# Substitutions in an antibody against a *Cacopsylla melanoneura* protein

The target is a MADF domain-containing protein from *Cacopsylla melanoneura*.

Target sequence (residues cited without a prefix): MEIHRESWRDPDQLVRLINEFKIRPILWDSTQENYFKNKKQRQTGLIEIASIFDTTIHDIDRRWRNLRTIYRRELKKVLEEGQNGRPVKVKWFPYPYMNAFLYRVCVKEQEQERGVQFLEDLVNVEIEVIHH

Starting antibody Fv (heavy chain H:, light chain L:, each numbered sequentially): VH: QVQLQESGPGLVEPSGTLSLTCAVSGGSISIRYVWTWVRQTPGTGLEWIGEIASDGSTNYNPSLKSRVTISVDKSKNQFSLKLSSVIAADTAAYYCARGDDDDKDLDYWGQGTLVTVSS VL: DIQMTQSPSSLSASVGDRVSITCRASQNIDYNLNWYQQKPGKAPKLLINAQGELGSGVPSRVSGSGSGTDFTLTISSLQSEDFATYYCQQDFDDPYTFGQGTKVEIK

Predicted starting complex, target first:
């Protein structure tokens, strides 16, 4: 029986989604040559993911854009507070799953935007997320 | 808040080179975005000219590719447009804009500058 | 190049009206369409992107729908600040082409 659509409120399904993007670097690795020209090729990856979750490409793309927006916001806080020497806790449960592969790309964006280089130990610090 | 501002000569002689600069303030030119030129005429409407990534990689409208050069100067936080061998049809309002690196939506635009090619 | 055709070329409406503008692509572009608003003497402003995200400061009365070749921008309750020309743009394949525009005039 095919599942036509699942709620994105299910944590296991959201982690599955993140992992499907992780294994498809063409969809997220903006440091690769010609990344910004590969939009058509990225559509193929989105089609595959949409098929896995029995949903539309639009739903997948909207979810991914939202996940990246939240991740960038949380990473910015981590980088700012970590440079001030304060402990950093991230309550958004997808953060460690996003951070496993996106931090190098998104840290580079922040370094370029601020004209600085973040210390490696700040960018490699594990952030504990508390679940109940 | 990110702001973009076009500058350059408003009048160019036929067969000359149109040269514009877009100054970016309130944010930095970074790999997160592509940096875009668009022009507008009453006859052809809005026309995408091309884009440049922060590493200097470009993508141009094929109709203009032979005459277009887009450049980035990260030290000045600026990117530029050169259009060679201009003709009267190149008379337009020229806009610079910031695009998403993946989805290409243009979320911030300069105010535009009119460039006239005199006959 | 993907051709984008808007209709109508212009329309007149009153404050409070529901307004719809259509955009047709010359080929299937899936959902890859953005909408912009331009007021006289100003640059275009992003209203809603292909993912359905509203641009900065854009009210929720603005919505986009459609996929494939046929797309619609809807303003559910027209306000005086909605006087403008509206443009669609496909972001499916370069060159990223625009529609010719739809001018919305208030009666």
């Amino acid at each position: 029986m095919e599942i036509h659509r699942e709620s994105w409120r299910d944590p296991d399904q959201l982690v599955r989604l993140i992992n499907e993007f992780k294994i498809r670097p063409i969809l997220w690795d903006s440091t690769q040559e010609n990344y910004f020209k590969n939009k058509k090729q990225r559509q193929t990856g989105l089609i595959e993911i949409a098929s896995i979750f029995d949903t539309t490409i639009h739903d997948i793309d909207r979810r991914w854009r939202n996940l990246r927006t939240i991740y960038r916001r949380e990473l910015k806080k981590v980088l700012e507070e970590g440079q001030n020497g304060r402990p950093v806790k991230v309550k958004w449960f997808p953060y460690p799953y996003m951070n496993a592969f996106l931090y190098r790309v998104c840290v580079k964006e922040q370094e370029q935007e601020r004209g600085v280089q973040f210390l490696e130990d700040l960018v490699n610090v594990e952030i504990e997320v508390i679940h109940h | 808040q990110v702001q973009l501002q076009e500058s350059g000569p408003g009048l160019v002689e036929p067969s000359g080179t149109l040269s514009l600069t877009c100054a970016v303030s309130g944010g930095s030119i970074s790999i997160r975005y592509v940096w875009t030129w668009v022009r507008q005429t009453p006859g052809t409407g809005l026309e995408w000219i091309g884009e440049i990534a922060s590493d200097g990689s470009t993508n141009y409208n094929p109709s203009l590719k032979s005459r277009v050069t887009i450049s980035v100067d990260k030290s000045k936080n600026q990117f530029s447009l050169k259009l060679s061998s201009v003709i009267a049809a190149d008379t337009a309002a020229y806009y610079c804009a910031r695009g998403d690196d993946d989805d290409k939506d243009l979320d911030y635009w300069g105010q535009g500058t009119l460039v006239t090619v005199s006959s | 190049d993907i051709q984008m055709t808007q209709s109508p070329s212009s329309l007149s409406a009153s404050v409070g009206d529901r307004v719809s503008i259509t955009c047709r692509a010359s080929q299937n572009i899936d959902y890859n369409l953005n909408w912009y608003q331009q007021k006289p003497g100003k640059a275009p402003k992003l209203l809603i992107n292909a993912q359905g995200e509203l641009g900065s400061g854009v009210p929720s009365r603005v919505s986009g729908s459609g996929s494939g070749t046929d797309f619609t921008l809807t303003i559910s309750s027209l306000q005086s600040e909605d006087f403008a020309t509206y443009y669609c743009q496909q972001d499916f394949d370069d060159p990223y082409t625009f529609g010719q525009g739809t001018k919305v005039e208030i009666k």

All structures and outcomes here come from computer prediction, not measurement, and real binding may differ.

## 1. H:R32T + H:D102N

The starting design is our first reference. H:R32, in CDR-H1, rests against E109 and the like-charged R72. H:D102, in CDR-H3, forms salt bridges with R42 and R68 but lies near the acidic D61.

The pair is predicted to weaken binding greatly. The model cannot place this candidate reliably. Asparagine has no charge to pair with the arginines, a likely cost, though the shorter threonine could also be responsible.

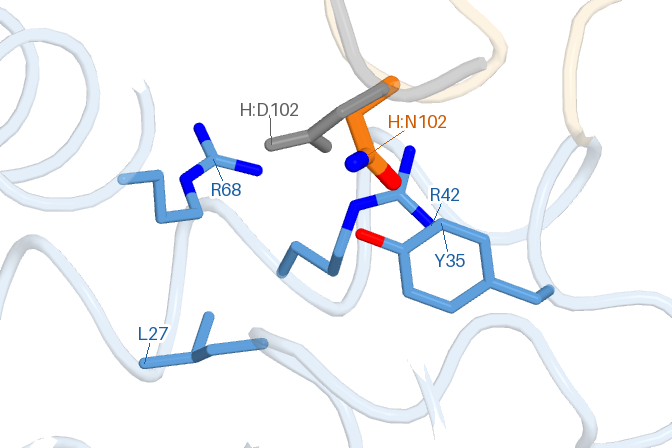
H:D102N laid onto the reference pose near Y35, R42 and R68, with the old side chain gray, the new one orange and target residues blue. Each close-up shows one of several predicted models, with close polar atoms joined by dashes; a bond that most other predictions lack is treated as absent in the text.

## 2. H:R32H + H:T58M + L:A50Y

H:R32 again starts beside R72 and E109. H:T58 in CDR-H2 and L:A50 in CDR-L2 make backbone hydrogen bonds to the target's K37 and H58, respectively.

The modelled interface is far less stable, with no dependable pose. Backbone bonds need a close approach, which bulky methionine or tyrosine might obstruct, but losing the arginine is another suspect.

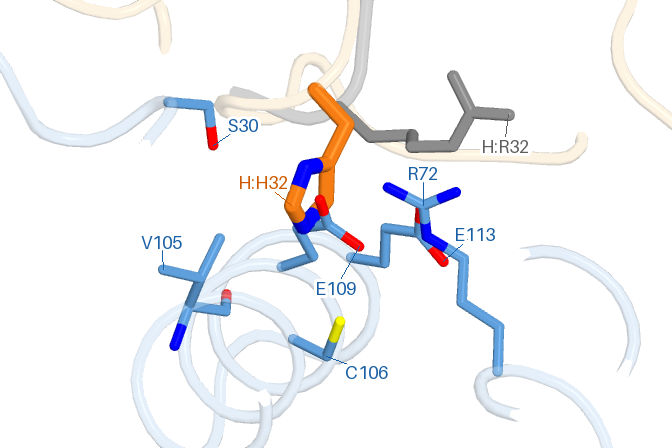
H:R32H laid onto the reference pose, near R72, V105 and E109.

## 3. H:S28A + H:S54Y

H:S28, in CDR-H1, touches E113 and hydrogen-bonds to its backbone. H:S54, in CDR-H2, only grazes Q112.

This candidate is predicted to bind more strongly and becomes the reference. H:A28 keeps the contact with E113 without the hydrogen bond, while H:Y54 lies against Q112. The ring plausibly covers surface that serine could hardly reach, although the two substitutions' effects cannot be separated.

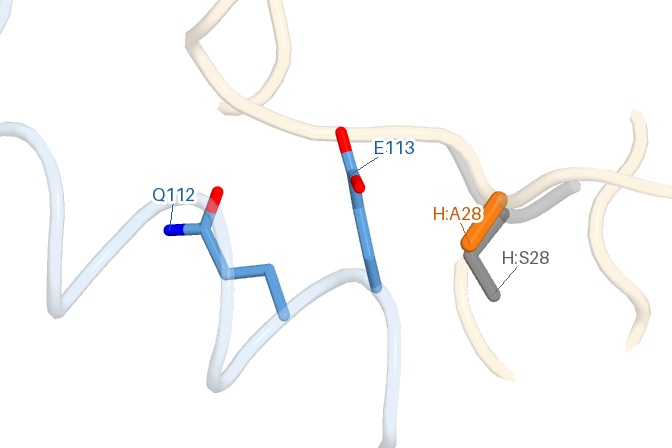
H:S28A beside Q112 and E113.

## 4. H:Y33S + H:D102N + L:N49G

H:Y33 in CDR-H1 brushes E113, and the framework residue L:N49 brushes R65. H:D102 pairs with R42 and R68.

The prediction is a major setback, and no reliable pose emerges. Both candidates with H:D102N have now fared badly, which fits a need for negative charge there without proving it. Shrinking the other two residues could also deprive the loops of support.

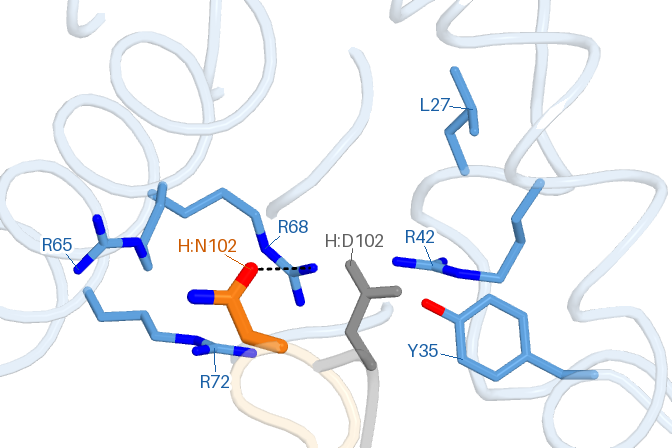
H:D102N with Y35, R42, R65 and R68.

## 5. L:G52S

L:G52, in CDR-L2, has no consistent contact with the target.

Predicted binding is essentially unchanged, so the reference stays. The serine just reaches the target's H58. Elsewhere, L:N32 gains a hydrogen bond to K39, while H:D105 loses its salt bridge to R65 and L:Q51 its hydrogen bond to D61. This peripheral position seems to tolerate a small side chain without profiting from it.

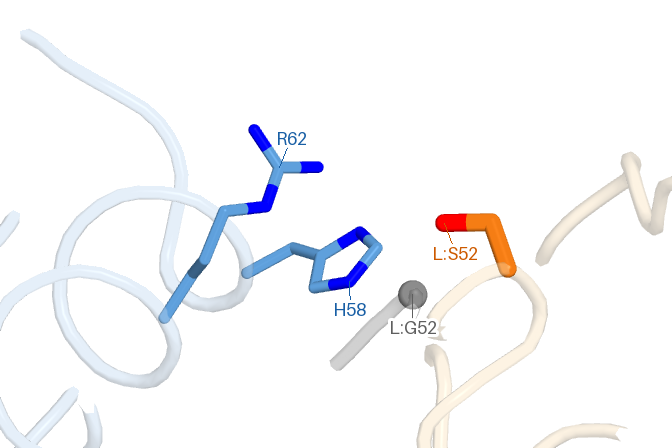
L:G52S near the target's H58 and R62.

## 6. H:I31Y + H:D105R + L:Y31N

H:I31 nestles against K108, E109 and Q112, with a backbone hydrogen bond to Q112. H:D105 forms a salt bridge with R65, and L:Y31 in CDR-L1 leans on the target's H58.

These substitutions are expected to weaken binding severely, and the model finds no convincing placement. Each has a plausible cost: tyrosine may crowd the isoleucine's site, arginine would repel R65, and asparagine offers less surface than an aromatic ring.

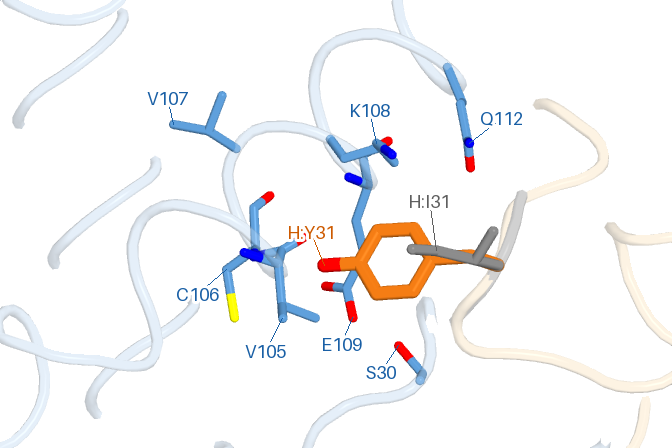
H:I31Y laid onto the reference pose, near V105, K108, E109 and Q112.

## 7. L:F92Y

L:F92, in CDR-L3, makes only glancing contact with K39 and K40.

The computed interface is about as stable as before, and the candidate is not kept. Tyrosine reaches Q43, but the added hydroxyl apparently contributes little at this polar edge.

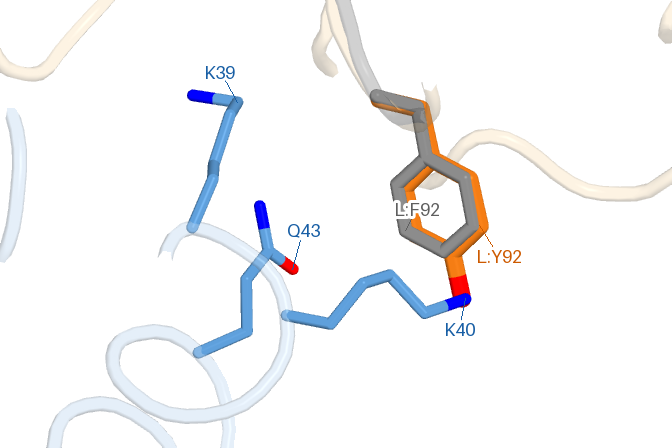
L:F92Y beside K39, K40 and Q43.

## 8. L:E53D + L:F92Y

L:E53, in CDR-L2, lies against R65 and forms a salt bridge with it. L:F92 skims K39 and K40.

The model makes this binder about equal to the reference, which stays. L:D53 pairs with both R62 and R65, and L:Y92 only skims the lysines. Meanwhile H:D105 loses its bridge to R65 and L:A50 its backbone bond to the target's H58, so gains and losses may cancel. Either acid seems to suit position L:53.

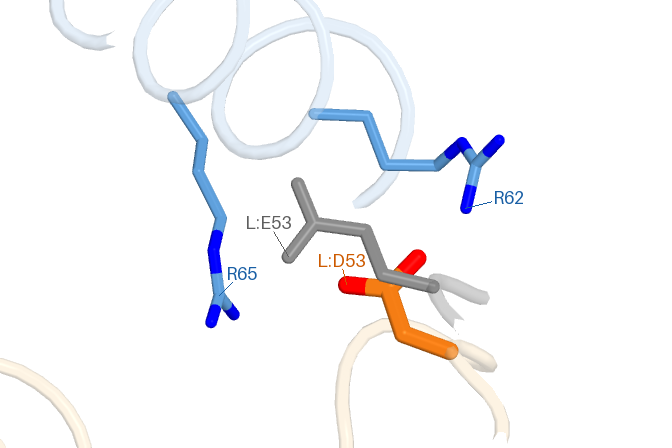
L:E53D with R62 and R65.

## 9. H:S30A + L:Q51P + L:E53F

H:S30 hydrogen-bonds to E113. In CDR-L2, L:Q51 hydrogen-bonds to D61 and R65, and L:E53 pairs with R65.

The computed result is a large step backward. H:A30 touches Q112, and L:P51 and L:F53 both rest against R62 and R65, with the proline making backbone hydrogen bonds to the target's H58 and R62. The original side-chain bonds are gone, however, and H:E51 and H:S57 lose contact with F36. Nonpolar contact probably cannot replace polar partners on such charged helices.

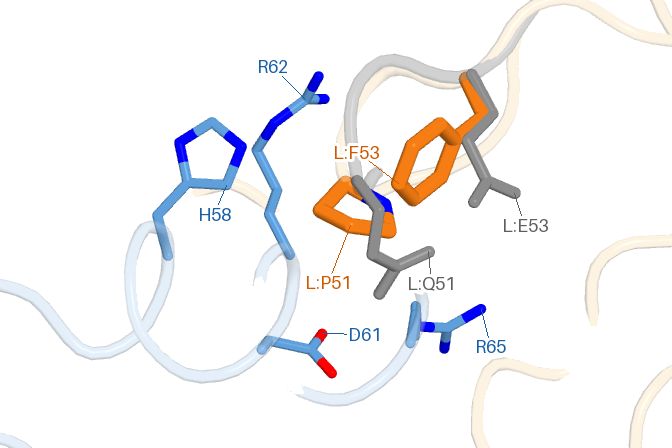
L:Q51P and L:E53F with the target's H58, D61, R62 and R65.

## 10. H:I29L + H:A53G + L:F92Y

H:I29 in CDR-H1 lightly touches Q112, H:A53 in CDR-H2 sits against F36, and L:F92 grazes K39 and K40.

Predicted binding improves, and all three substitutions enter the reference. The new contacts are faint: H:L29 with Q112 and E113, H:G53 with F36, and L:Y92 with K39. H:S57 even loses contact with F36, so the contacts do not explain the gain. Since L:F92Y alone was neutral, the heavy-chain changes may matter more, perhaps through loop shape.

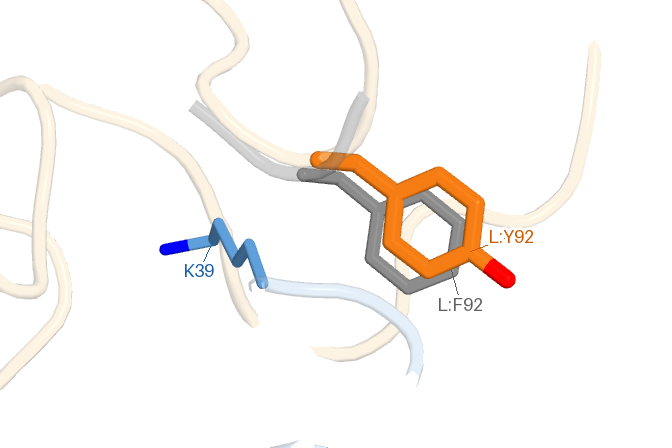
L:F92Y next to K39.

## 11. H:D55S

H:D55, in CDR-H2, hydrogen-bonds to the backbone of N34, in a target loop.

The substitution is predicted to strengthen binding and is carried forward. H:S55 only brushes E33, but nearby H:S57 now contacts E33 and F36 and hydrogen-bonds to K37. Removing a negative charge near E33 plausibly lets the loops settle together. That appears to outweigh the hydrogen bonds lost from L:Q51 to R65 and from L:D91 to K39.

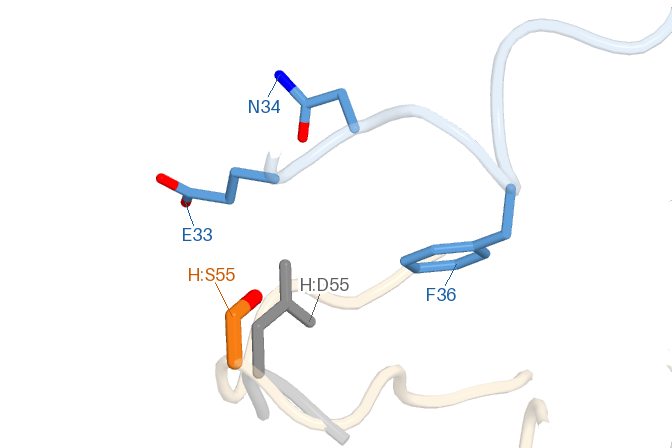
H:D55S beside E33, N34 and F36.

## 12. L:Y96L

L:Y96, in CDR-L3, makes no lasting contact with the target.

The modelled interface is about as stable as the reference's, so the tyrosine stays. Leucine does not engage the target either, which probably explains the indifference. L:Q51 regains its bond to R65 and L:D91 pairs with K39, while H:D100 loses a salt bridge to R65.

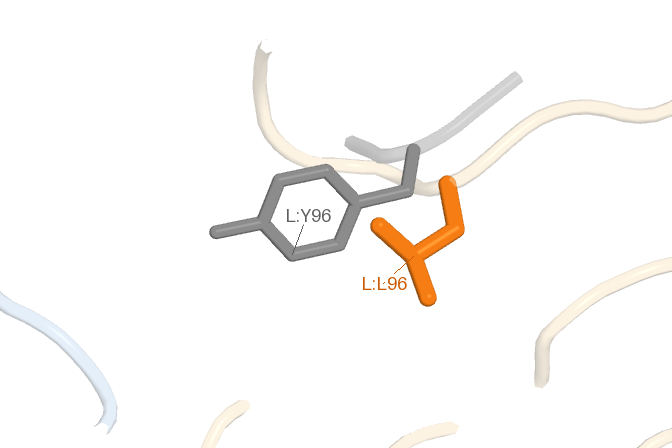
L:Y96L, with no target residue close enough to be drawn.

## 13. H:R32H + H:Y54V + H:N59L

H:R32 lies against R72 and E109. In CDR-H2, H:Y54 contacts Q112 and H:N59 contacts K37.

This candidate is expected to be a much weaker binder. None of the new residues holds a consistent contact, and H:S30 and H:I31 let go of E113 and Q112. Shortening the side chains at H:32 and H:54 together may undermine the hold on that helix, though the leucine could share the blame.

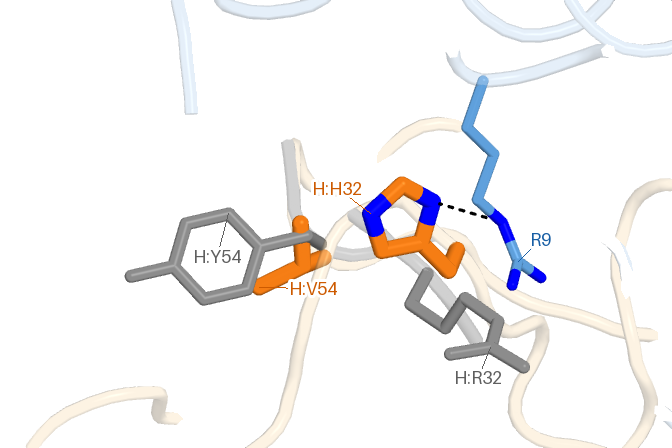
H:R32H and H:Y54V near R9, with the old binder laid onto the new pose.

## 14. H:V34P

H:V34, in CDR-H1, sits against the aromatic ring of F36.

The change is predicted to be neutral and is not adopted. Proline keeps the contact, as a compact nonpolar residue might. H:E51 and H:S57 slip off F36, but H:D101 gains salt bridges with R68 and R72, and H:S57 bonds to the backbone of E33, perhaps in compensation.

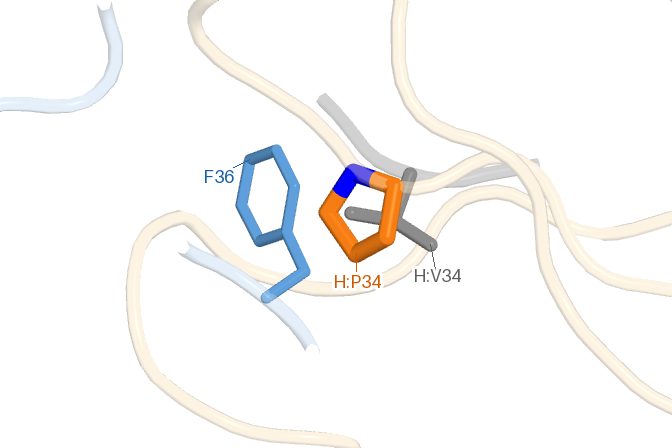
H:V34P against F36.

## 15. H:Y33N + L:Y92N

Both tyrosines are marginal contacts, H:Y33 with E113 and L:Y92 with K40.

Predicted binding falls far below the reference. H:N33 has no stable target contact, and L:N92 just grazes K39. H:S30 loses its hold on E113, and H:S57 on E33. The loss seems too large for such faint direct contacts, so one or both rings may support the loops. The poor result with H:Y33S in candidate 4 fits that reading.

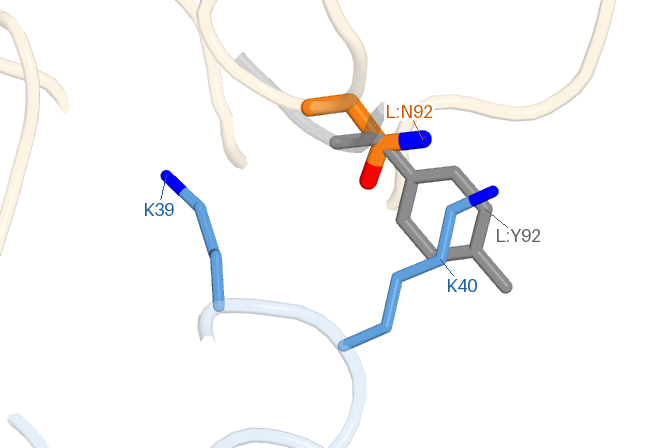
L:Y92N near K39 and K40.

## 16. H:V34A + H:G53L + L:Y31K

H:V34 rests on F36, which H:G53 only brushes. L:Y31 lies across the target's I57, H58 and D61 and hydrogen-bonds to Q43 and D61.

The trio is predicted to weaken binding sharply, leaving no trustworthy pose. Alanine covers less of F36, and leucine may not fit where only alanine and glycine have worked. Lysine could pair with D61, but it lacks tyrosine's flat face and adds positive charge beside a largely basic surface.

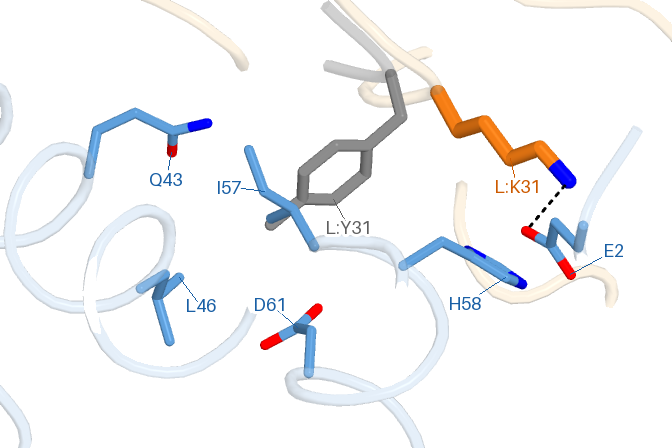
L:Y31K with the target's Q43, L46, I57, H58 and D61.

## 17. H:R32H + L:N49F

H:R32 contacts E109 and the like-charged R72, while the framework's L:N49 hardly reaches R65.

The predicted interface is much less stable, and the reference stands. Yet H:H32 hydrogen-bonds to R72 and contacts V105, C106 and E109, and L:F49 lies against R65. H:S30, however, moves from E113 to E109, suggesting that CDR-H1 has shifted unfavorably. Every candidate that replaces H:R32 fares badly, although each carries other substitutions too.

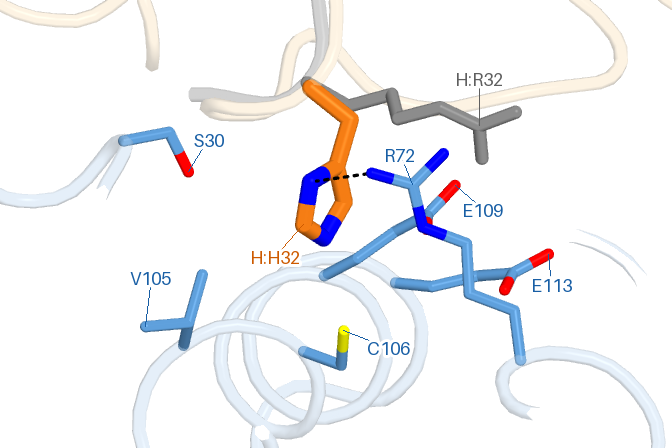
H:R32H with R72, V105, C106, E109 and E113.

## The best design

Candidate 11 is the best overall, carrying H:S28A + H:I29L + H:A53G + H:S54Y + H:D55S + L:F92Y. It is predicted to bind far better than the starting design, with a confidently modelled interface.

Final sequence: VH: QVQLQESGPGLVEPSGTLSLTCAVSGGALSIRYVWTWVRQTPGTGLEWIGEIGYSGSTNYNPSLKSRVTISVDKSKNQFSLKLSSVIAADTAAYYCARGDDDDKDLDYWGQGTLVTVSS VL: DIQMTQSPSSLSASVGDRVSITCRASQNIDYNLNWYQQKPGKAPKLLINAQGELGSGVPSRVSGSGSGTDFTLTISSLQSEDFATYYCQQDYDDPYTFGQGTKVEIK

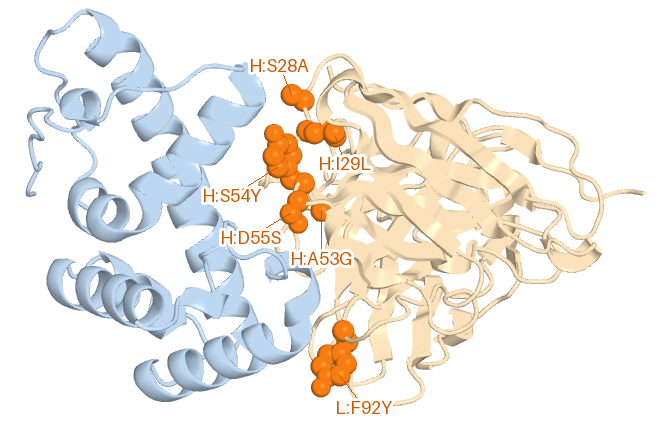
The final complex, with the target pale blue, the binder pale orange and side chains that differ from the start as orange spheres.

## What this target wants

The predictions favor acidic side chains facing the target's basic helices. H:D102 pairs with R42 and R68, H:D103 with K39 and R65, H:D100 and L:E53 with R65, and L:D93 with K40. Aspartate appears to serve equally well at L:53. Alongside these, L:Y31 supplies an aromatic face and hydrogen bonds, and L:Q51 a polar partner for D61.

Near the loop holding E33, the model prefers neutral serine to aspartate at H:55, the only gain traced to a single substitution. Around F36 it favors compact residues: valine or proline at H:34 and a very small one at H:53.

Along the helix from K108 to E113, the favored arrangement has a hydrogen-bonding serine at H:30, a branched nonpolar side chain at H:31, arginine at H:32 despite nearby R72, and tyrosine at H:54.

The predictions argue against neutralizing or reversing the acids that face arginines, making CDR-L2's polar contacts nonpolar, and replacing H:R32 or the tyrosines at H:33 and L:31. These warnings come from combined substitutions, so the blame on any single position remains an inference.